Editing a nanobody against PurS

The target is the archaeal phosphoribosylformylglycinamidine synthase subunit PurS.

Target sequence: MARAVPSWRGCYRERRRREWGGVSAVRYVATVYVRLKPGYSDPEGETTARALQGLGYRVIEVRASKAYEVTLEADSREEAEAAVDEMCRRLLTNPTKDDYRFEIRELR

Starting nanobody, numbered sequentially along the chain: QVQLVESGGGLVQAGGSLRLSCAASGFTVSHNAMYWYRQAPGKEREWVAAITGFTGSPEYADSVKGRFTISRDNAKNTVYLQMNSLKPEDTAVYYCYVFGRGAYWGQGTQVTVSA

Computed backbone of the complex, before any changes:
């Protein structure tokens, strides 16, 4: 790894903020999209494409995707983004077989 | 419009090195996961490497770990693949790829490694 990745645990290392009041906590929602990499067989997609063709639609291909909506707290957007990316690499995907992307928004 | 343009391919002896470039337009490389794939004649396209858009964390296929390095230059909106210790089995057309609101591929660049 050529670059350091910020640790998720670093976001909770201090109690400078009034945690019982929650006024400094910012909430984010990340929508994470996961699908098999191009070139991997996708039986769910294949079955779905066949069914849609049977219904009369001019479907060429279907590739199934999974979406996760992750609500989290972070001190900044950058910290939230780093945490979500780490979650993807460590748990939400298999990096060998999956591609992923995510969009993130702040909750007010 | 999303465009990916690969360059840097060529003919090289086994044990040699090449650096591939993927110039992107129509989106920001630092905001997207970016991937390198390759396809040898008669074979299916296979994943080689990825760099995540937000943290810049690299991932590699087992067959290239320790030999290939993915990186990016956000100012130039460009992703690189440094290929060292090349082997004849690395011979393929190399493609840059982004998973966005659709699947976007570059035109590919040929890498040929002679024994």
């Amino acid at each position: 790894m050529a670059r350091a990745v910020p640790s998720w645990r670093g976001c909770y290392r201090e109690r400078r903020r009034r945690e019982w009041g929650g006024v400094s906590a910012v909430r984010y929602v990340a929508t994470v999209y996961v699908r098999l990499k191009p070139g991997y067989s996708d039986p769910e997609g294949e079955t779905t494409a066949r069914a849609l063709q049977g219904l009369g639609y001019r479907v060429i291909e279907v590739r199934a995707s999974k979406a996760y909506e992750v609500t989290l707290e972070a001190d900044s957007r950058e910290e939230a983004e780093a945490a979500v990316d780490e979650m993807c690499r460590r748990l939400l995907t298999n990096p060998t077989k999956d591609d992923y992307r995510f969009e993130i928004r702040e909750l007010r | 419009q999303v465009q990916l343009v690969e360059s840097g391919g060529g003919l090289v002896q086994a044990g040699g090195s090449l650096r591939l470039s993927c110039a992107a337009s129509g989106f920001t490389v630092s905001h997207n996961a970016m991937y390198w794939y390759r396809q040898a004649p008669g074979k299916e396209r296979e994943w080689v490497a990825a760099i995540t858009g937000f943290t810049g964390s690299p991932e590699y296929a087992d067959s290239v770990k320790g030999r290939f390095t993915i990186s990016r230059d956000n100012a130039k909106n460009t992703v690189y693949l440094q290929m060292n210790s090349l082997k004849p089995e690395d011979t393929a057309v190399y493609y840059c790829y982004v998973f966005g609101r659709g699947a976007y591929w570059g035109q590919g660049t040929q890498v040929t490694v002679s024994a």

All structures and binding effects described here are computed predictions, not measurements.

Problem. Binder Tyr97, in CDR3, hydrogen-bonds to target Arg35 and rests against target Pro38. What does p.Tyr97Val do?

Solution. Predicted affinity decreases, and the starting design remains the parent. The mutant has no reliable pose, but valine plausibly lacks both the reach and the hydroxyl these contacts need.

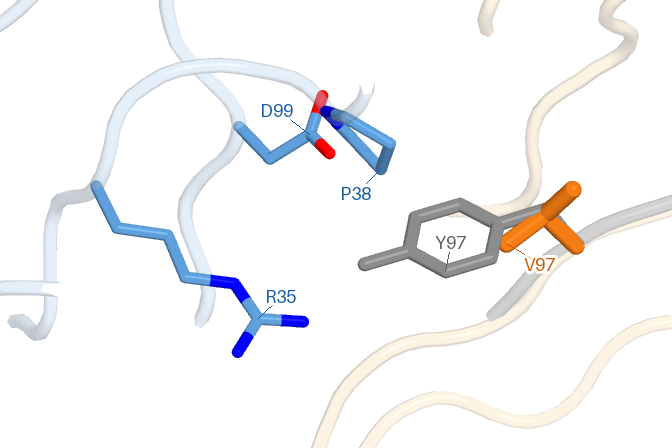
Binder p.Tyr97Val laid onto the parent's pose near target Arg35, Pro38 and Asp99, with the old side chain gray, the new one orange and target residues blue. Dashes in these pictures mark polar contacts in a single prediction; the discussion ignores those that don't recur across predictions.

Problem. In CDR2, binder Phe54 lies against target Glu81 and Phe102. How does p.Phe54Gly fare?

Solution. It is predicted to be harmful and is dropped. The mutant cannot be placed confidently, perhaps because glycine leaves nothing to cover the target's ring.

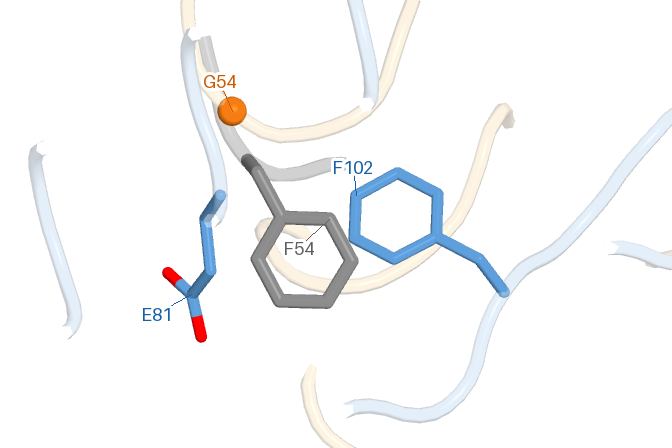
Binder p.Phe54Gly with target Glu81 and Phe102.

Problem. In CDR3, binder Phe99 contacts target Tyr33, Arg35, Asp99 and Tyr100, while binder Arg101 forms a salt bridge with target Glu103. What follows from p.Phe99His + p.Arg101Val?

Solution. The modelled interaction gets weaker, so the parent stays. The pose is uncertain. A smaller, more polar ring or the missing positive charge could be responsible.

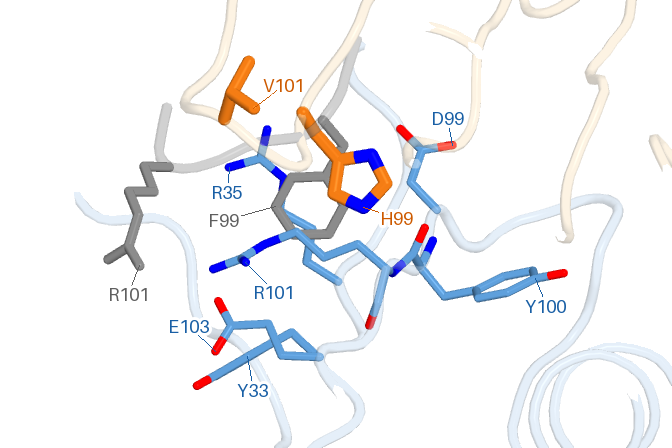
Binder p.Phe99His + p.Arg101Val laid onto the parent's pose near target Tyr33, Arg35, Asp99, Tyr100, Arg101 and Glu103.

Problem. Can p.Phe54Val supply what the binder's ring offers target Glu81 and Phe102?

Solution. This mutant is less likely to bind, by the model, and is set aside. No dependable pose emerges. Valine is hydrophobic but probably too short to replace a broad ring.

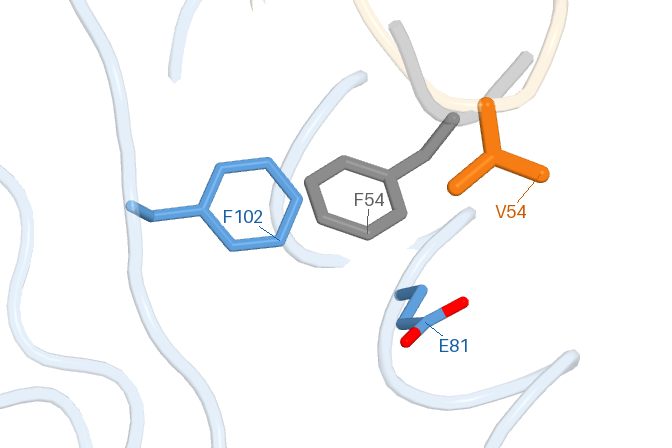
Binder p.Phe54Val with target Glu81 and Phe102.

Problem. Binder Ala33, in CDR1, only grazes target Tyr100, and binder Phe54 meets target Glu81 and Phe102. What about p.Ala33Asn + p.Phe54Tyr?

Solution. Predicted affinity increases, and this mutant becomes the parent. Asn33 leans on target Tyr100 and hydrogen-bonds to its backbone, while Tyr54 keeps the old ring's contacts. The added bond is a plausible cause, though either edit could contribute.

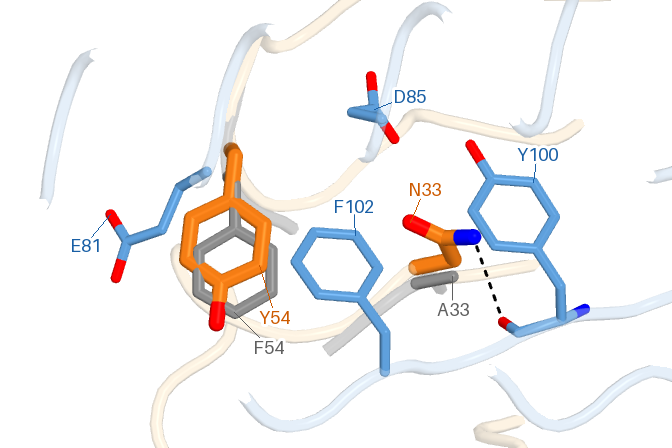
Binder p.Ala33Asn + p.Phe54Tyr with target Glu81, Asp85, Tyr100 and Phe102.

Problem. Binder Phe99 now touches target Tyr33, Arg35, Asp99, Tyr100 and Arg101, and the backbone of binder Gly100 hydrogen-bonds to that Arg101. What does p.Phe99Trp + p.Gly100Gln do?

Solution. The pair is predicted to strengthen binding and is carried forward. Trp99 keeps those contacts and reaches target Val34, whereas Gln100 makes no lasting contact. Target Asp99 trades its hydrogen bond with binder Tyr37 for one with binder Tyr97, and binder Glu59 meets target Pro95. The larger ring may cover the target's strands better, but its effect is not isolated.

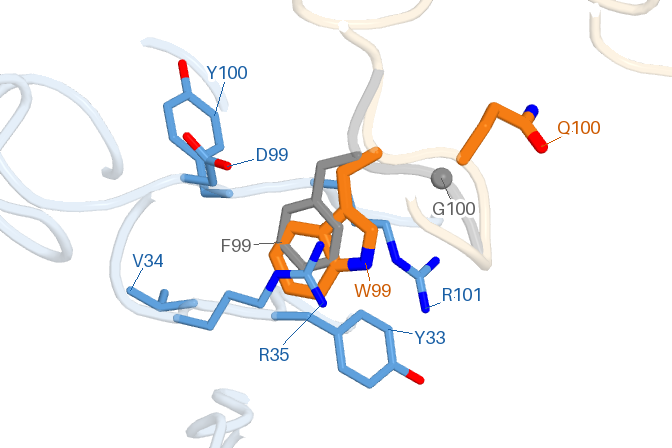
Binder p.Phe99Trp + p.Gly100Gln with target Tyr33, Val34, Arg35, Asp99, Tyr100 and Arg101.

Problem. Binder Thr52, in CDR2, presses against and hydrogen-bonds to Asp85 on a target helix. How does p.Thr52Ser fare?

Solution. The modelled interaction gets stronger, giving a new parent. Ser52 keeps the hydrogen bond. Binder Tyr54 shifts from target Glu81 to Asp85 and bonds to the backbone of target Phe102, while binder His31 bonds to Glu81. Losing a methyl group may let the loop settle more closely.

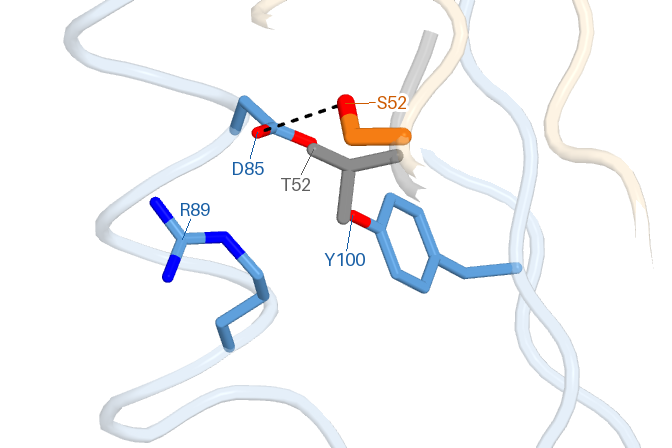
Binder p.Thr52Ser with target Asp85, Arg89 and Tyr100.

Problem. Binder Asn33 bonds to the backbone of target Tyr100, and binder Trp99 spans target Tyr33 to Arg35 and Asp99 to Arg101. What follows from p.Asn33Ala + p.Trp99Phe?

Solution. Predicted affinity decreases sharply, and neither edit is kept. There is no trustworthy pose. Giving up an amide and ring area together probably loosens the hold on these strands.

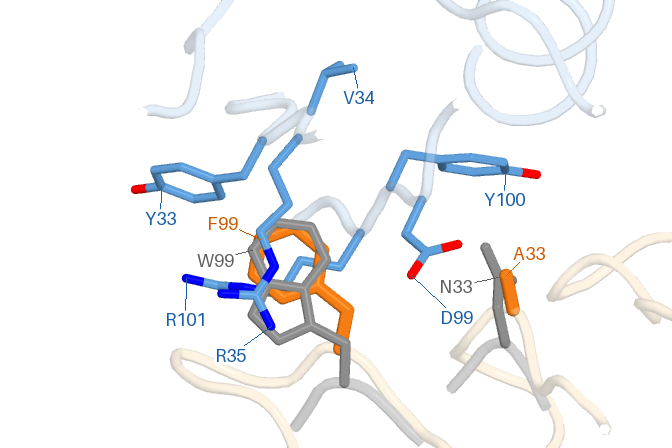
Binder p.Asn33Ala + p.Trp99Phe with target Tyr33, Val34, Arg35, Asp99, Tyr100 and Arg101.

Problem. Binder Ser52 bonds to target Asp85, while binder Tyr97 bonds to target Arg35 and Asp99 and touches Pro38. What does p.Ser52Glu + p.Tyr97Phe do?

Solution. It is predicted to be very harmful, so the parent stands. The pose is unresolved, but both edits are suspect: glutamate would bring negative charge toward target Asp85, and phenylalanine has no hydroxyl for bonding.

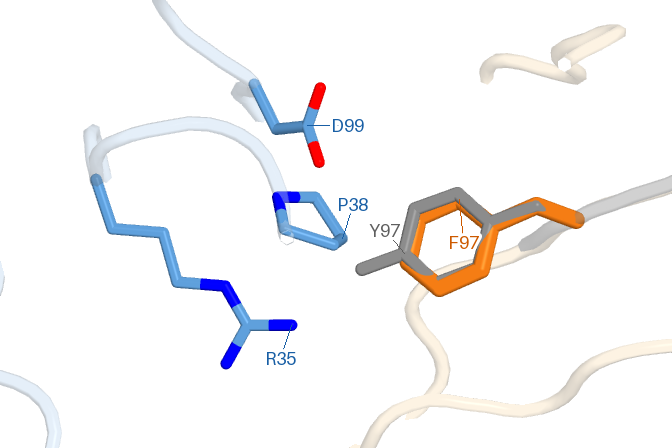
Binder p.Tyr97Phe laid onto the parent's pose near target Arg35, Pro38 and Asp99.

Problem. Binder Tyr35, in CDR1, rests on target Asp99. Binder Tyr54 contacts target Asp85, Tyr100 and Phe102, bonding to the last one's backbone. What about p.Tyr35Phe + p.Tyr54Ser?

Solution. The mutant is far less likely to bind, by the model, and is discarded. Phe35 retains its contact, but Ser54 touches only target Glu81, which loses its bond to binder His31. This suggests position 54 as the larger cause.

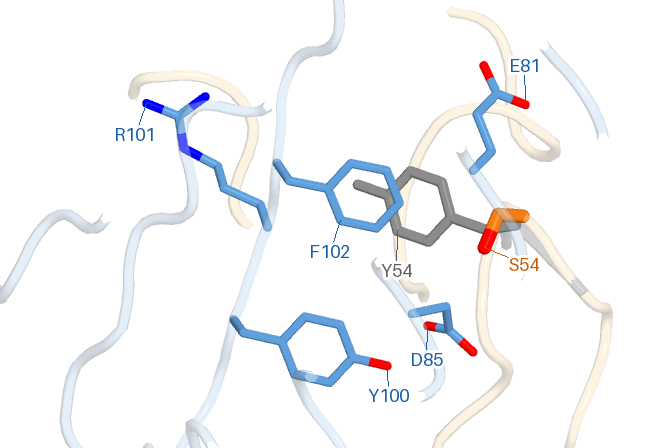
Binder p.Tyr54Ser with target Glu81, Asp85, Tyr100, Arg101 and Phe102.

Problem. With binder Tyr54 against target Asp85, Tyr100 and Phe102, what does p.Tyr54Asp do alone?

Solution. It is predicted to weaken binding greatly and is not kept. Asp54 touches target Phe102 and Glu81, placing like charges close together, and the bonds to Phe102 and from binder His31 disappear. Repulsion probably compounds the loss of the ring.

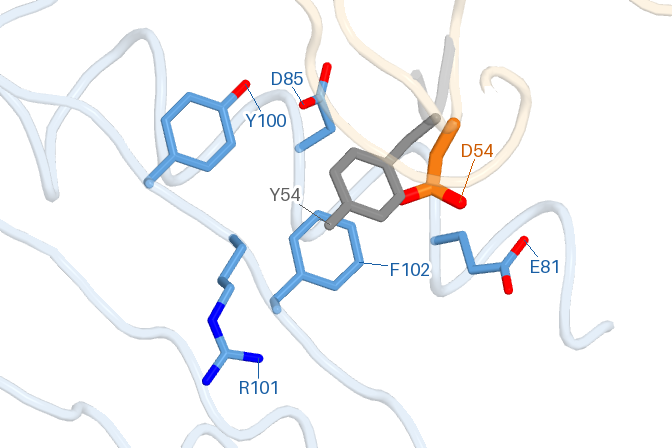
Binder p.Tyr54Asp with target Glu81, Asp85, Tyr100, Arg101 and Phe102.

Problem. Binder Tyr97 engages target Arg35, Pro38 and Asp99. Binder Arg101 pairs with target Glu103 but also lies near the like-charged target Arg101. How does p.Tyr97Leu + p.Arg101Thr fare?

Solution. The modelled interaction gets much weaker, leaving the parent unchanged. No convincing pose is found. Leucine cannot make tyrosine's hydrogen bonds, nor threonine a salt bridge, so either may matter.

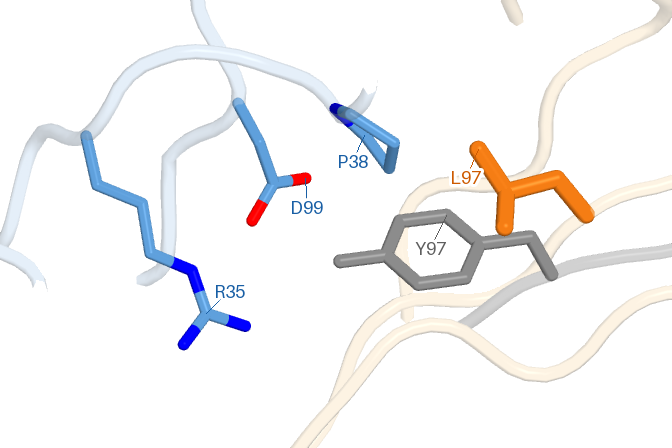
Binder p.Tyr97Leu with target Arg35, Pro38 and Asp99.

Problem. Binder Thr55, in CDR2, touches target Ala82 and Asp85 and hydrogen-bonds to the latter, while binder Arg101 pairs with target Glu103. What follows from p.Thr55Ala + p.Arg101Ile?

Solution. Predicted affinity decreases steeply, and the mutant is dropped. Ala55 just brushes target Asp85, and Ile101 has no stable partner. Binder Tyr54 slips toward target Glu81, and both it and binder His31 lose their hydrogen bonds. The lost polar contacts probably explain this, though the edits cannot be separated.

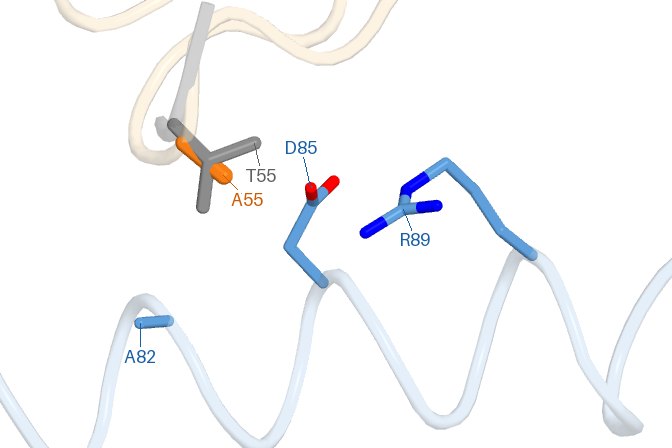
Binder p.Thr55Ala with target Ala82, Asp85 and Arg89.

Problem. Binder Thr55 sits on target Ala82 and Asp85, and binder Ala103, in CDR3, skims target Arg35. What does p.Thr55Ser + p.Ala103Pro do?

Solution. The pair is predicted to be harmful, so the parent stays. Ser55 still bonds to target Asp85 but loses the packing, while Pro103 remains peripheral. Binder Tyr54 and His31 again lose their bonds. Threonine's methyl may brace the loop, although proline could also distort CDR3.

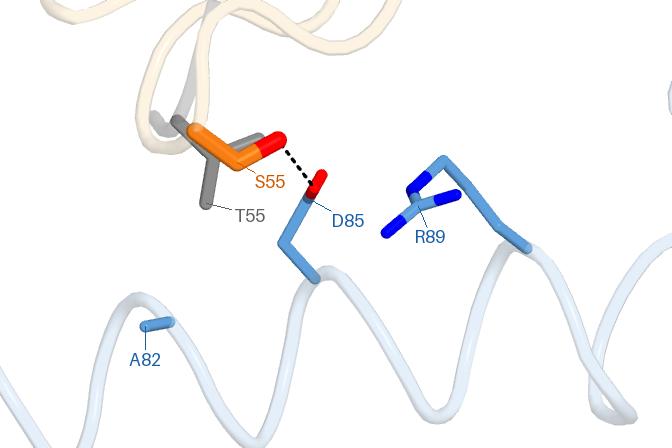
Binder p.Thr55Ser with target Ala82, Asp85 and Arg89.

Problem. Binder Tyr35 lies against target Asp99. What about p.Tyr35Glu?

Solution. The edit is predicted to be helpful and enters the parent. Glu35 forms a salt bridge with target Lys37, and binder Ser57 gains a hydrogen bond to target Arg89. These gains apparently outweigh the like charge of nearby target Asp99.

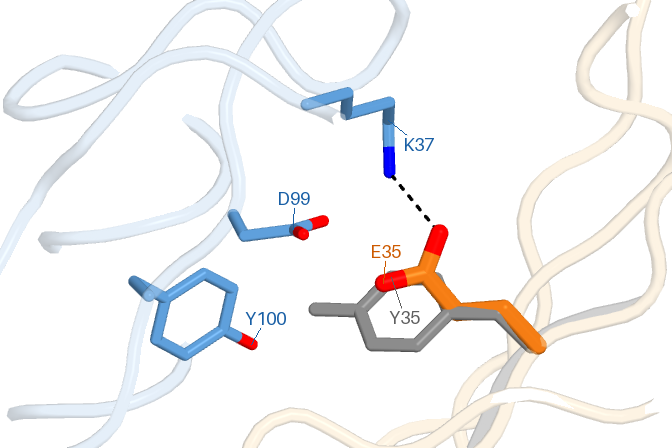
Binder p.Tyr35Glu with target Lys37, Asp99 and Tyr100.

Problem. Binder Tyr54 contacts target Asp85 and Tyr100 and bonds to the Phe102 backbone. Binder Trp99 covers target Tyr33, Arg35 and Asp99 to Arg101. How does p.Tyr54Phe + p.Trp99Phe fare?

Solution. The modelled interaction gets far weaker, and the parent is retained. Phe54 loses the backbone bond and target Tyr100, moving toward Glu81. Phe99 keeps the same partners, so the contacts do not reveal its share. Binder His31, Asn33 and Trp47 also lose contacts. The missing hydroxyl, the smaller ring or both may be responsible.

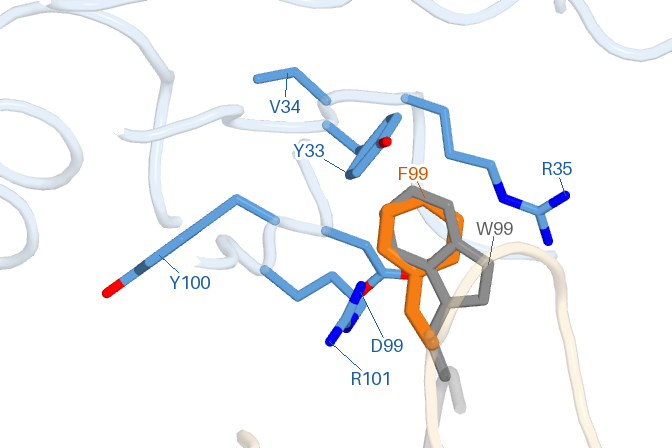
Binder p.Trp99Phe with target Tyr33, Val34, Arg35, Asp99, Tyr100 and Arg101.

The best design overall carries p.Ala33Asn + p.Tyr35Glu + p.Thr52Ser + p.Phe54Tyr + p.Phe99Trp + p.Gly100Gln. Its predicted binding is far stronger than the starting design's, and its interface is modelled with confidence.

Final sequence: QVQLVESGGGLVQAGGSLRLSCAASGFTVSHNNMEWYRQAPGKEREWVAAISGYTGSPEYADSVKGRFTISRDNAKNTVYLQMNSLKPEDTAVYYCYVWQRGAYWGQGTQVTVSA

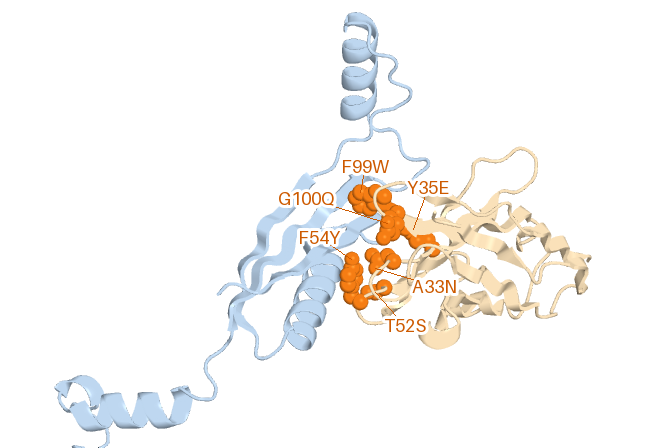
The whole final complex, with the target pale blue, the binder pale orange and side chains that differ from the start as orange spheres.

The predictions favor large aromatic side chains at three binder positions: Tyr54 against target Phe102, Tyr97 bonding to target Arg35 and Asp99, and Trp99 across the target's strands. Around them, they favor the small hydroxyl side chains of binder Ser52 and Thr55 at target Asp85, the amide of binder Asn33 at the target Tyr100 backbone, and the acid of binder Glu35 at target Lys37. They disfavor small or aliphatic replacements for those rings and an acid at binder position 54, near target Glu81. An acid at binder position 52 and removal of binder Arg101 also look unfavorable, though both were tried only alongside other edits.